# A nanobody against a bacterial cytoplasmic protein

The target is a bacterial cytoplasmic protein with the sequence MFEKEDLLKLARMPMPFGKYSGRVLIDLPEEYLLWFARKGFPEGELGRLLQLALEIHIHGLTEIIKPLKRHE

The starting nanobody, numbered sequentially like the target, is EVQLVESGGGLVQPGGSLRLSCAASGRISSFFLNGWFRQAPGKGRELVASIDSDDGREYYPDSVEGRFTISRDNAKRMVYLQMNSLRAEDTAVYYCAALVDITDLKLALYWGQGTQVTVSS

This is the structural model for those sequences.
């Protein structure tokens, strides 16, 4: 139940602000993503993608996203 | 509609080998990614192998690298996990998983039912 484009964005898009600015979204620490879950995710696309990143971390799926970093 | 069925689990002594198989059935236009996960009692589910459908690139965590090998037979819709040099810490339920292309824009994640692997003297 994933949008293919969203998985590609998780693999390639940098975090635009904060402690881990510039780090690809899927590489954000799970603890940092959990902090957003407690405080509230940003509105819009970034918040939706961060929620998806957390779901992927919780299910242990981050290593499946790794090949997508190199997908053209 | 898509089903994944694991087989090959069982009881094995330390140092032994097992080969797990995953058979896929149902209407599948294409696989995007295939993987094997395991879950030991009281622990979260962890990835132990994956294979990319486009370029066949394999990924393994350090805990199993050199001991486990994933392979795929696209014609038969089979994915395999060869497990060698098994240790007690490899004891877990093993699940096959697949990201399947549903449309040009959507993927679905499917899981098998799991197969128990027990490594014990």

Every structure and effect on binding described here comes from computation rather than experiment.

## CDR3 and the target's N-terminal end

The first design makes the binder changes D101E, L107K and L109K, and predicted affinity falls sharply. Originally, D101 forms a salt bridge with target K4, while L107 rests against K4 and makes a backbone hydrogen bond with target F2. L109 grazes target F2 and L61. The variant has no reliable pose. Putting lysines near a hydrophobic patch and a positive charge is a plausible cause, and the starting design remains the incumbent.

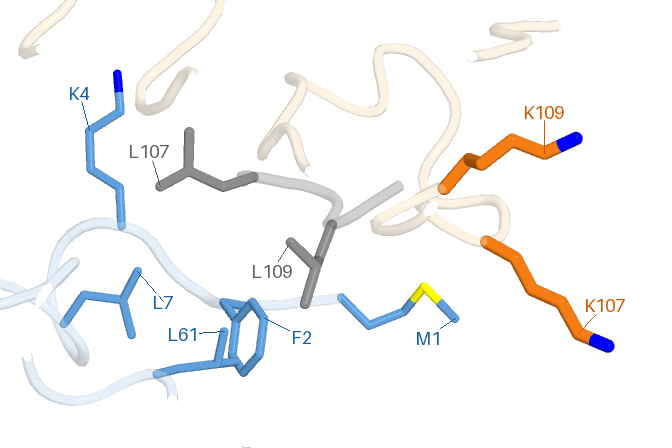
L107K and L109K overlaid on the earlier pose near target F2, K4 and L61, with old side chains gray, new ones orange and target residues blue. In every panel, a dashed line is a polar contact in that particular model; the text follows the consensus of the predictions, so the two can differ.

With L99N, L107I and A108I, the modelled interface deteriorates badly. Binder L99 normally lies against target I64, and A108 has no stable partner. No dependable pose emerges, but asparagine is probably a poor match for I64, and a β-branched isoleucine could disturb the backbone pairing at binder position 107.

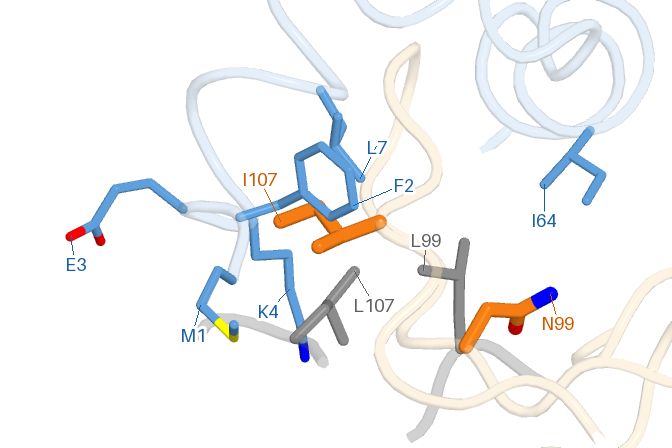
L107I and L99N on the earlier pose, near target F2, K4, L7 and I64.

Combining L33G, L99W and D104S is predicted to diminish binding greatly. In the incumbent, L33 of CDR1 meets target P67, L99 meets target I64, and D104 only brushes target K4. The variant cannot be placed with confidence. Glycine removes a hydrophobic side chain, while tryptophan may be too large for its site.

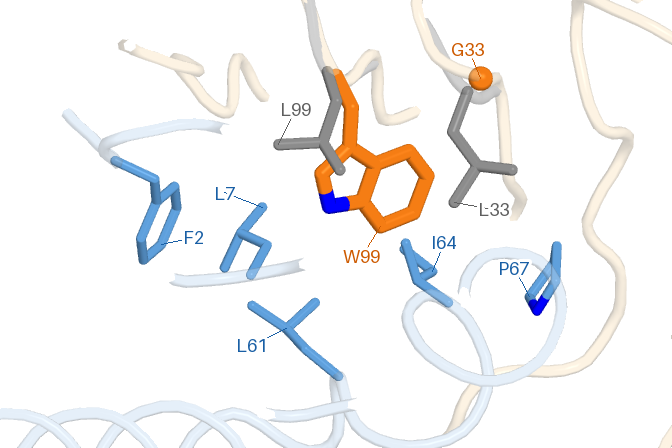
L99W and L33G on the earlier pose, with target F2, L7, I64 and P67.

## CDR2, CDR3 and the target's helices

Next come R57E, Y59F and L105W, and predicted affinity decreases steeply. In the incumbent's CDR2, R57 has no steady contact and Y59 leans on target K66. L105, in CDR3, bonds to target K4 backbone to backbone. Without a trustworthy new pose, the charge reversal, the lost hydroxyl and the added bulk all remain possible causes.

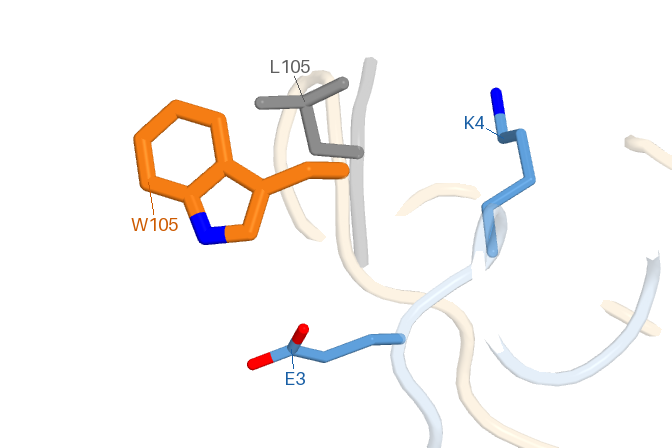
L105W beside target E3 and K4.

The design carrying D55E, R57N and L99F improves the modelled interface greatly and becomes the incumbent. Where L99 met target I64, F99 also reaches target F2 and L7, suggesting that a phenyl ring fills the space between these hydrophobic residues better. Binder positions 55 and 57 previously had no steady partner. Now N57 lies against target P67 and H71, and E55 grazes H71.

Elsewhere, binder L33 gains target I65, framework L47 gains target I64, and binder S50 hydrogen-bonds to the backbone of target E63. All three changes carry forward, and their individual shares of the gain are unknown.

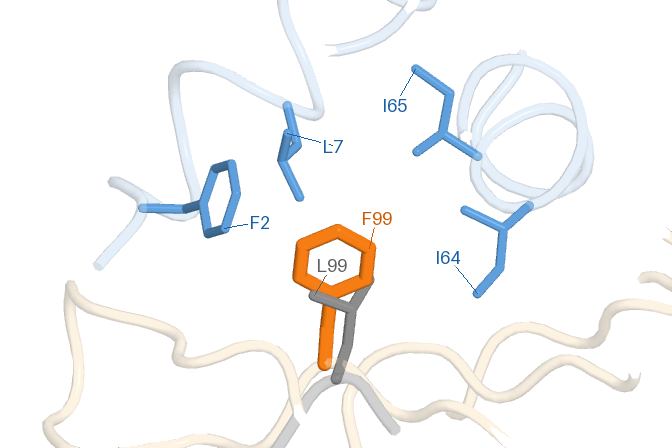
L99F among target F2, L7, I64 and I65.

Adding D52R, E55L and L109Q makes predicted affinity fall a long way. In the new incumbent, D52 sits against target P67, E55 skims target H71, and L109 covers target L61. The variant finds no convincing pose. It replaces two CDR2 acids, one with a bulky base, and offers L61 a polar partner, any of which could matter.

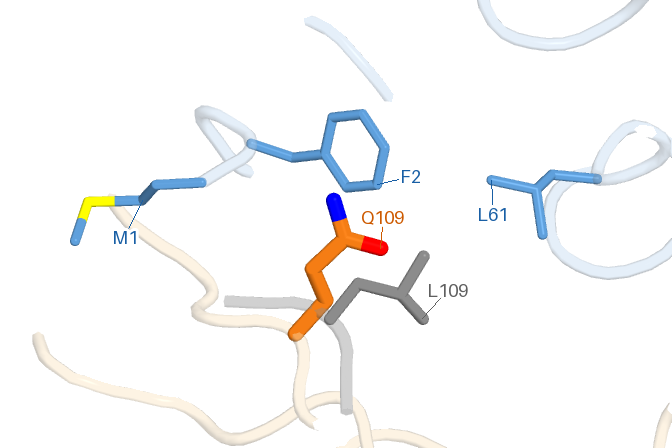
L109Q near target M1, F2 and L61.

F32N, N57Q and L105F together are predicted to diminish binding severely. Binder F32 spans target K4, L8 and L68, a largely nonpolar surface that a small amide would probably cover poorly. The design also lengthens N57, beside target P67 and H71, and puts a ring at position 105, whose backbone pairs with target K4. Its pose is too uncertain to interpret.

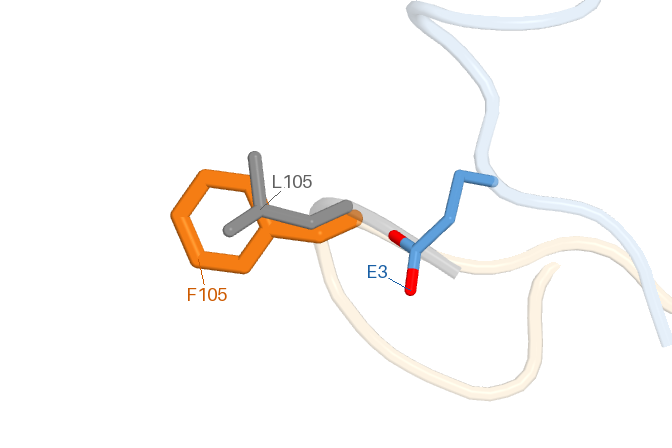
L105F next to target E3.

Under S50R and L109F, the modelled interface deteriorates markedly. R50 keeps the serine's hydrogen bond to the target E63 backbone and its contacts with I64 and P67, and also presses against E63. F109 adds target F2 to the existing L61 contact. Binder F99 and I102 gain target I65 and M1, respectively, but binder L33 loses I65, L47 loses I64 and N57 loses P67. The larger side chains may be displacing their neighbours, so extra local contacts need not mean a better fit.

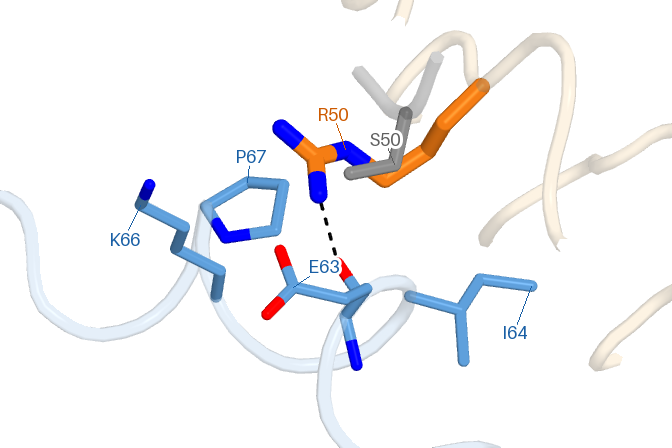
S50R with target E63, I64, K66 and P67.

Predicted affinity decreases drastically with F32Y, Y59F and L107R, and no reliable pose remains. In the incumbent, Y59 hydrogen-bonds to target E63 and rests on K66 and P67, and phenylalanine lacks the hydroxyl for such a bond. Meanwhile, binder position 32 gains a hydroxyl near target L8 and L68, and position 107 gains a charge near target K4 and L7. Each is a plausible mismatch.

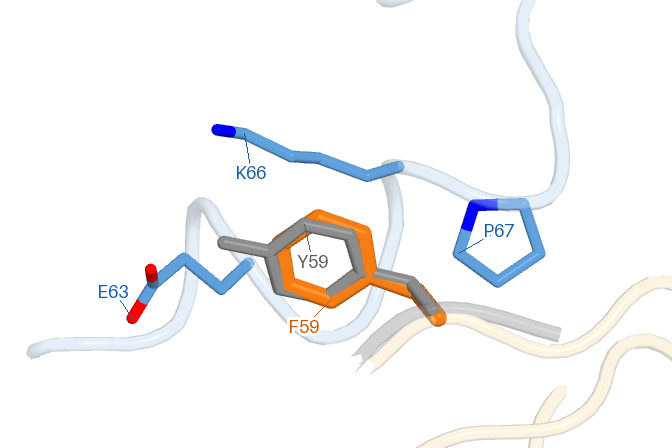
Y59F on the earlier pose, beside target E63, K66 and P67.

The pair F32L and N57G also brings a large fall in predicted affinity, with no well-defined pose. Leucine stays hydrophobic but may not reproduce the ring's reach across target K4, L8 and L68. Glycine removes the side chain lying by target P67 and H71, and makes CDR2 more flexible.

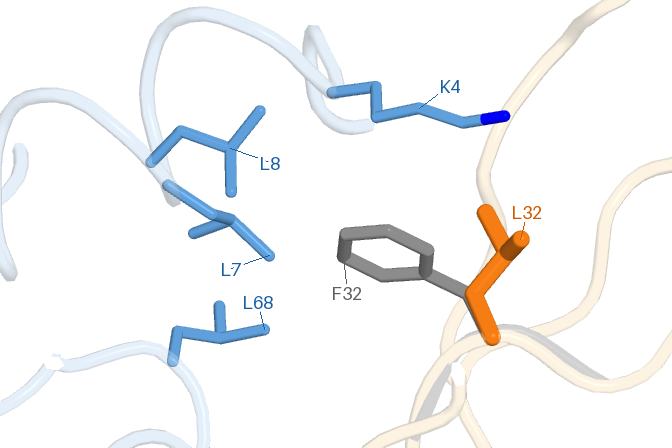
F32L on the earlier pose, facing target K4, L7, L8 and L68.

With D52N, Y59P and K106N, the modelled interface deteriorates substantially. P59 keeps none of the tyrosine's contacts with target E63, K66 and P67. N52 only skims target P67 and L68, and N106 retains target M1 but gives up the lysine's salt bridge to target E3. Binder S50 loses its bond to E63 and L47 leaves target I64. New contacts, including binder E58 with target P67, apparently do not compensate.

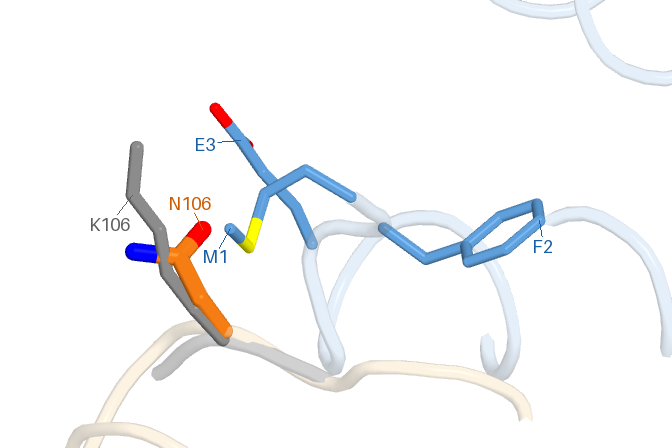
K106N near target M1, F2 and E3.

## The CDR3 loop around target M1 and K4

L105G and K106I are predicted to boost binding, and this design takes over as the incumbent. G105 keeps the backbone hydrogen bond to target K4, which requires no side chain. I106 stays on target M1 but loses E3. The salt bridge between binder D101 and target K4 disappears too.

In exchange, binder F32 reaches target L7, I102 reaches M1, and L107 settles against F2. A flexible glycine and a nonpolar isoleucine may let the loop fit more closely. Predicted affinity can evidently rise even as salt bridges are lost.

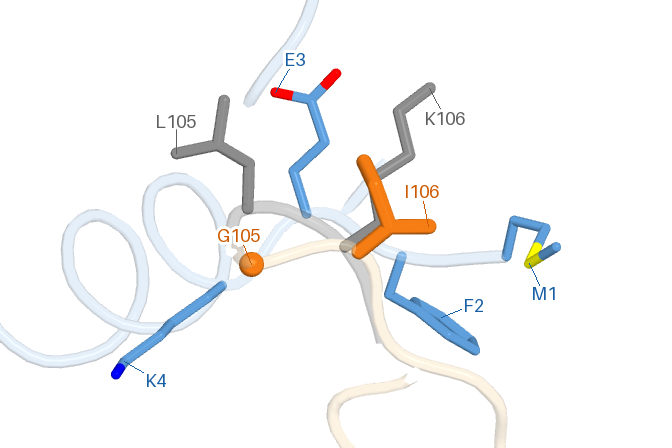
K106I and L105G along target M1, F2, E3 and K4.

Predicted affinity increases with D52E, D101E and A108R, and all three enter the incumbent. E101 restores the salt bridge to target K4, probably because glutamate reaches farther than aspartate. E52 extends from target P67 to L68, and R108 lies against target M1, which alanine only brushed. D101E also appeared in the first design, a reminder that a group's outcome is not a verdict on each member.

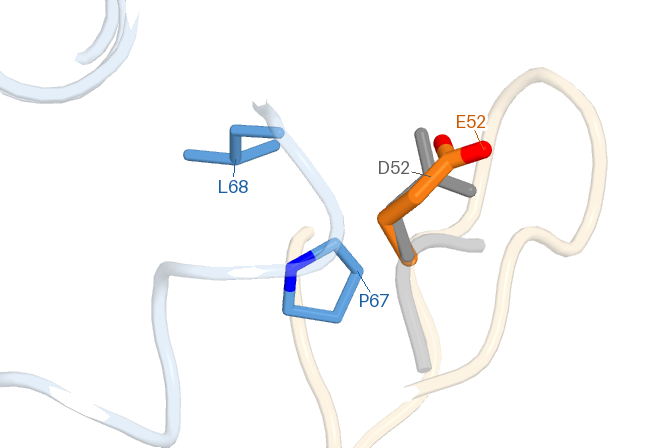
D52E beside target P67 and L68.

## CDR1, the hydrophobic centre and the rim

N34A, E58T and T103R leave predicted affinity about level, so the incumbent stays. Before and after, binder position 34 only grazes target I64, and position 58 only grazes target P67. R103 picks up a marginal contact with target M1. Such light involvement probably explains the tolerance.

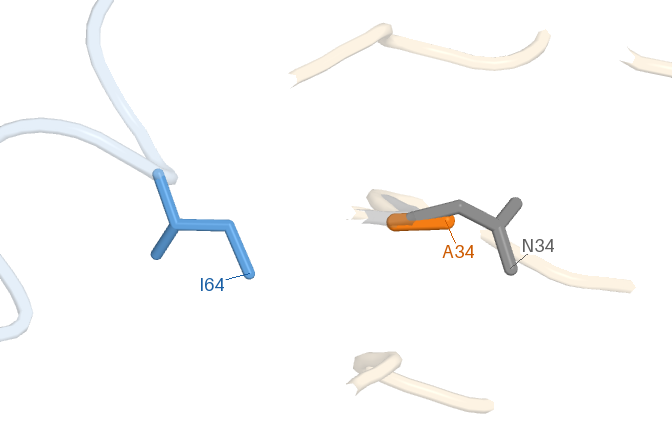
N34A near target I64.

When F99M and L109P are introduced, predicted affinity falls. M99 still meets target F2 and L7 but loses I64, suggesting that a flexible chain fills this site less well than the ring. P109 keeps target L61 and adds F2 and H59. Other contacts shift: binder L33 gains target I64 and F37 gains L61, while F32 loses L8 and L47 loses I64. The hydrogen bond to target E63 passes from binder S50 to L47. Either change could drive this rearrangement.

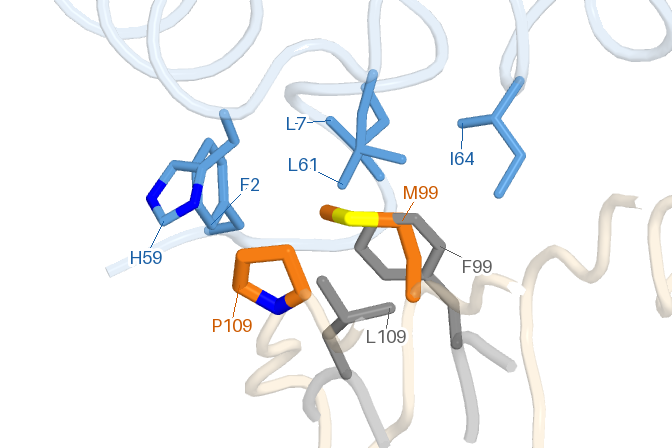
F99M and L109P with target F2, L7, H59, L61 and I64.

F32Q, L33W and Y59G make the modelled interface deteriorate heavily, leaving no credible pose. The design removes the binder ring covering target K4, L7, L8 and L68, along with the tyrosine bonded to target E63. It also puts tryptophan where leucine fits against target I65 and L68, which may cause crowding.

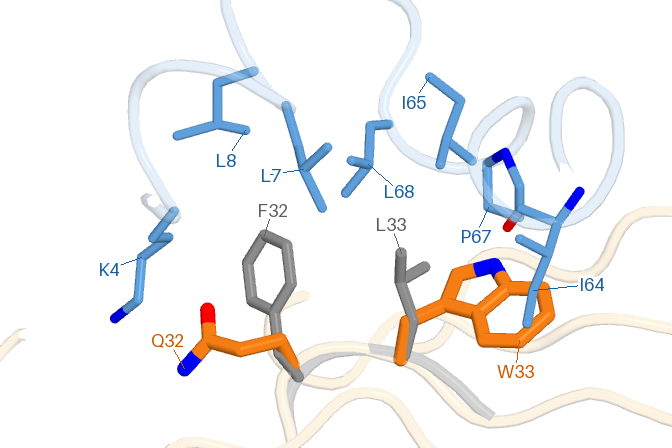
L33W and F32Q on the earlier pose, near target K4, L7, L8, I65 and L68.

With S29Y and L33V, predicted binding is essentially unchanged, and neither is kept. Binder position 29 has no steady contact in either form. V33 retains target L68 and trades I65 for I64, while binder F99 picks up I65. A modest aliphatic side chain seems sufficient at position 33.

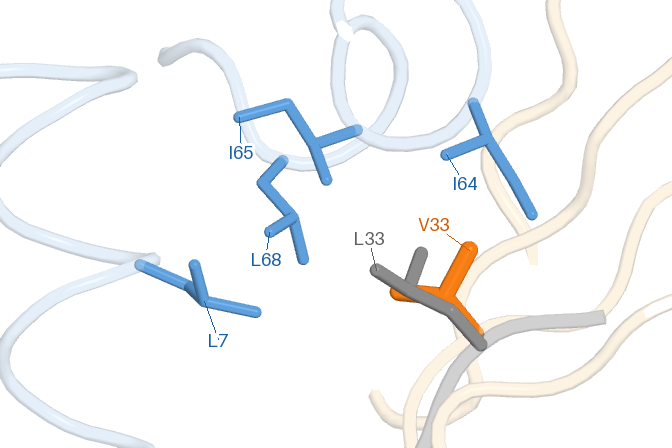
L33V among target L7, I64, I65 and L68.

Predicted affinity decreases sharply with E101W, G105K and R108W. Tryptophan cannot replace binder E101's salt bridge to target K4, and lysine at position 105 brings a like charge close to K4. A bulky ring also replaces R108 beside target M1. The pose is unresolved, so these liabilities remain conjectural.

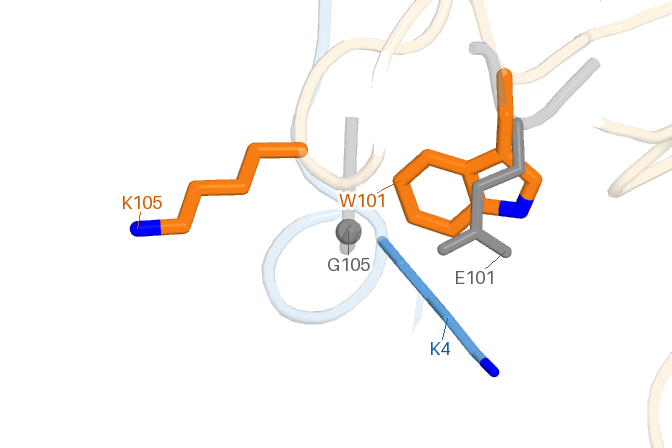
G105K and E101W around target K4.

S53F, D54E and D104P have no clear effect on predicted affinity, and the incumbent stands. None of these binder positions holds a steady target contact before or after. Binder F32 slips off target L7, at little apparent cost.

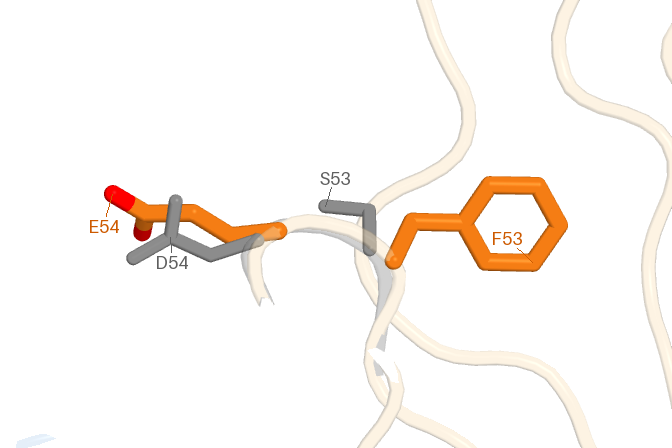
S53F and D54E, with no target residue close enough to be drawn.

## What the target asks of a binder

The best design overall carries D52E, D55E, R57N, L99F, D101E, L105G, K106I and A108R. Its interface is modelled with confidence, and its predicted affinity is far above that of the start.

Its sequence is EVQLVESGGGLVQPGGSLRLSCAASGRISSFFLNGWFRQAPGKGRELVASIESDEGNEYYPDSVEGRFTISRDNAKRMVYLQMNSLRAEDTAVYYCAAFVEITDGILRLYWGQGTQVTVSS

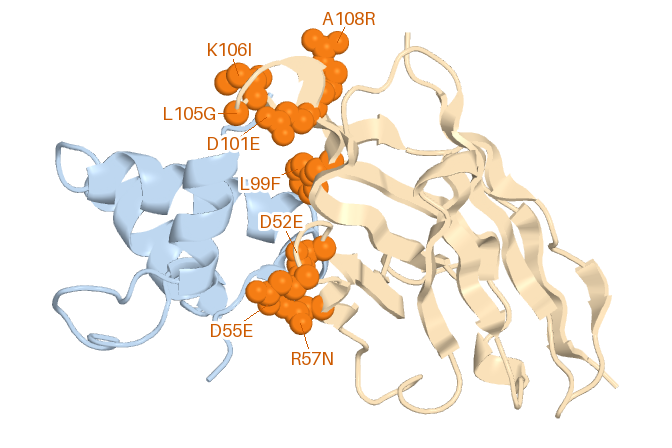
The final complex, with the target pale blue, the binder pale orange and side chains that differ from the start as orange spheres.

The predictions favor a hydrophobic centre, with binder F99 on target F2, L7 and I64, and binder F32 across target K4, L7, L8 and L68. Leucine or valine suits position 33. Binder L109 and framework W111 cover target L61, while framework F37 and L47 cover target I64.

At the target's N-terminal end, they favor backbone pairing through binder G105 and L107, an acid at 101 that reaches target K4, and I102, I106 and R108 around target M1. Along target E63 to H71, they favor a small S50 bonding to the backbone, Y59 bonding to E63, E52 against P67 and L68, and N57 bonding to H71.

Because changes came in groups, the cautions are inferences. Binder positions 29, 34, 53, 54, 58, 103 and 104 appear tolerant. The predictions argue against replacing binder F32, Y59, L107 or L109, against large side chains at 50 and 105, and against tryptophan or a polar residue at 33 or 99 where hydrophobic surfaces must fit closely.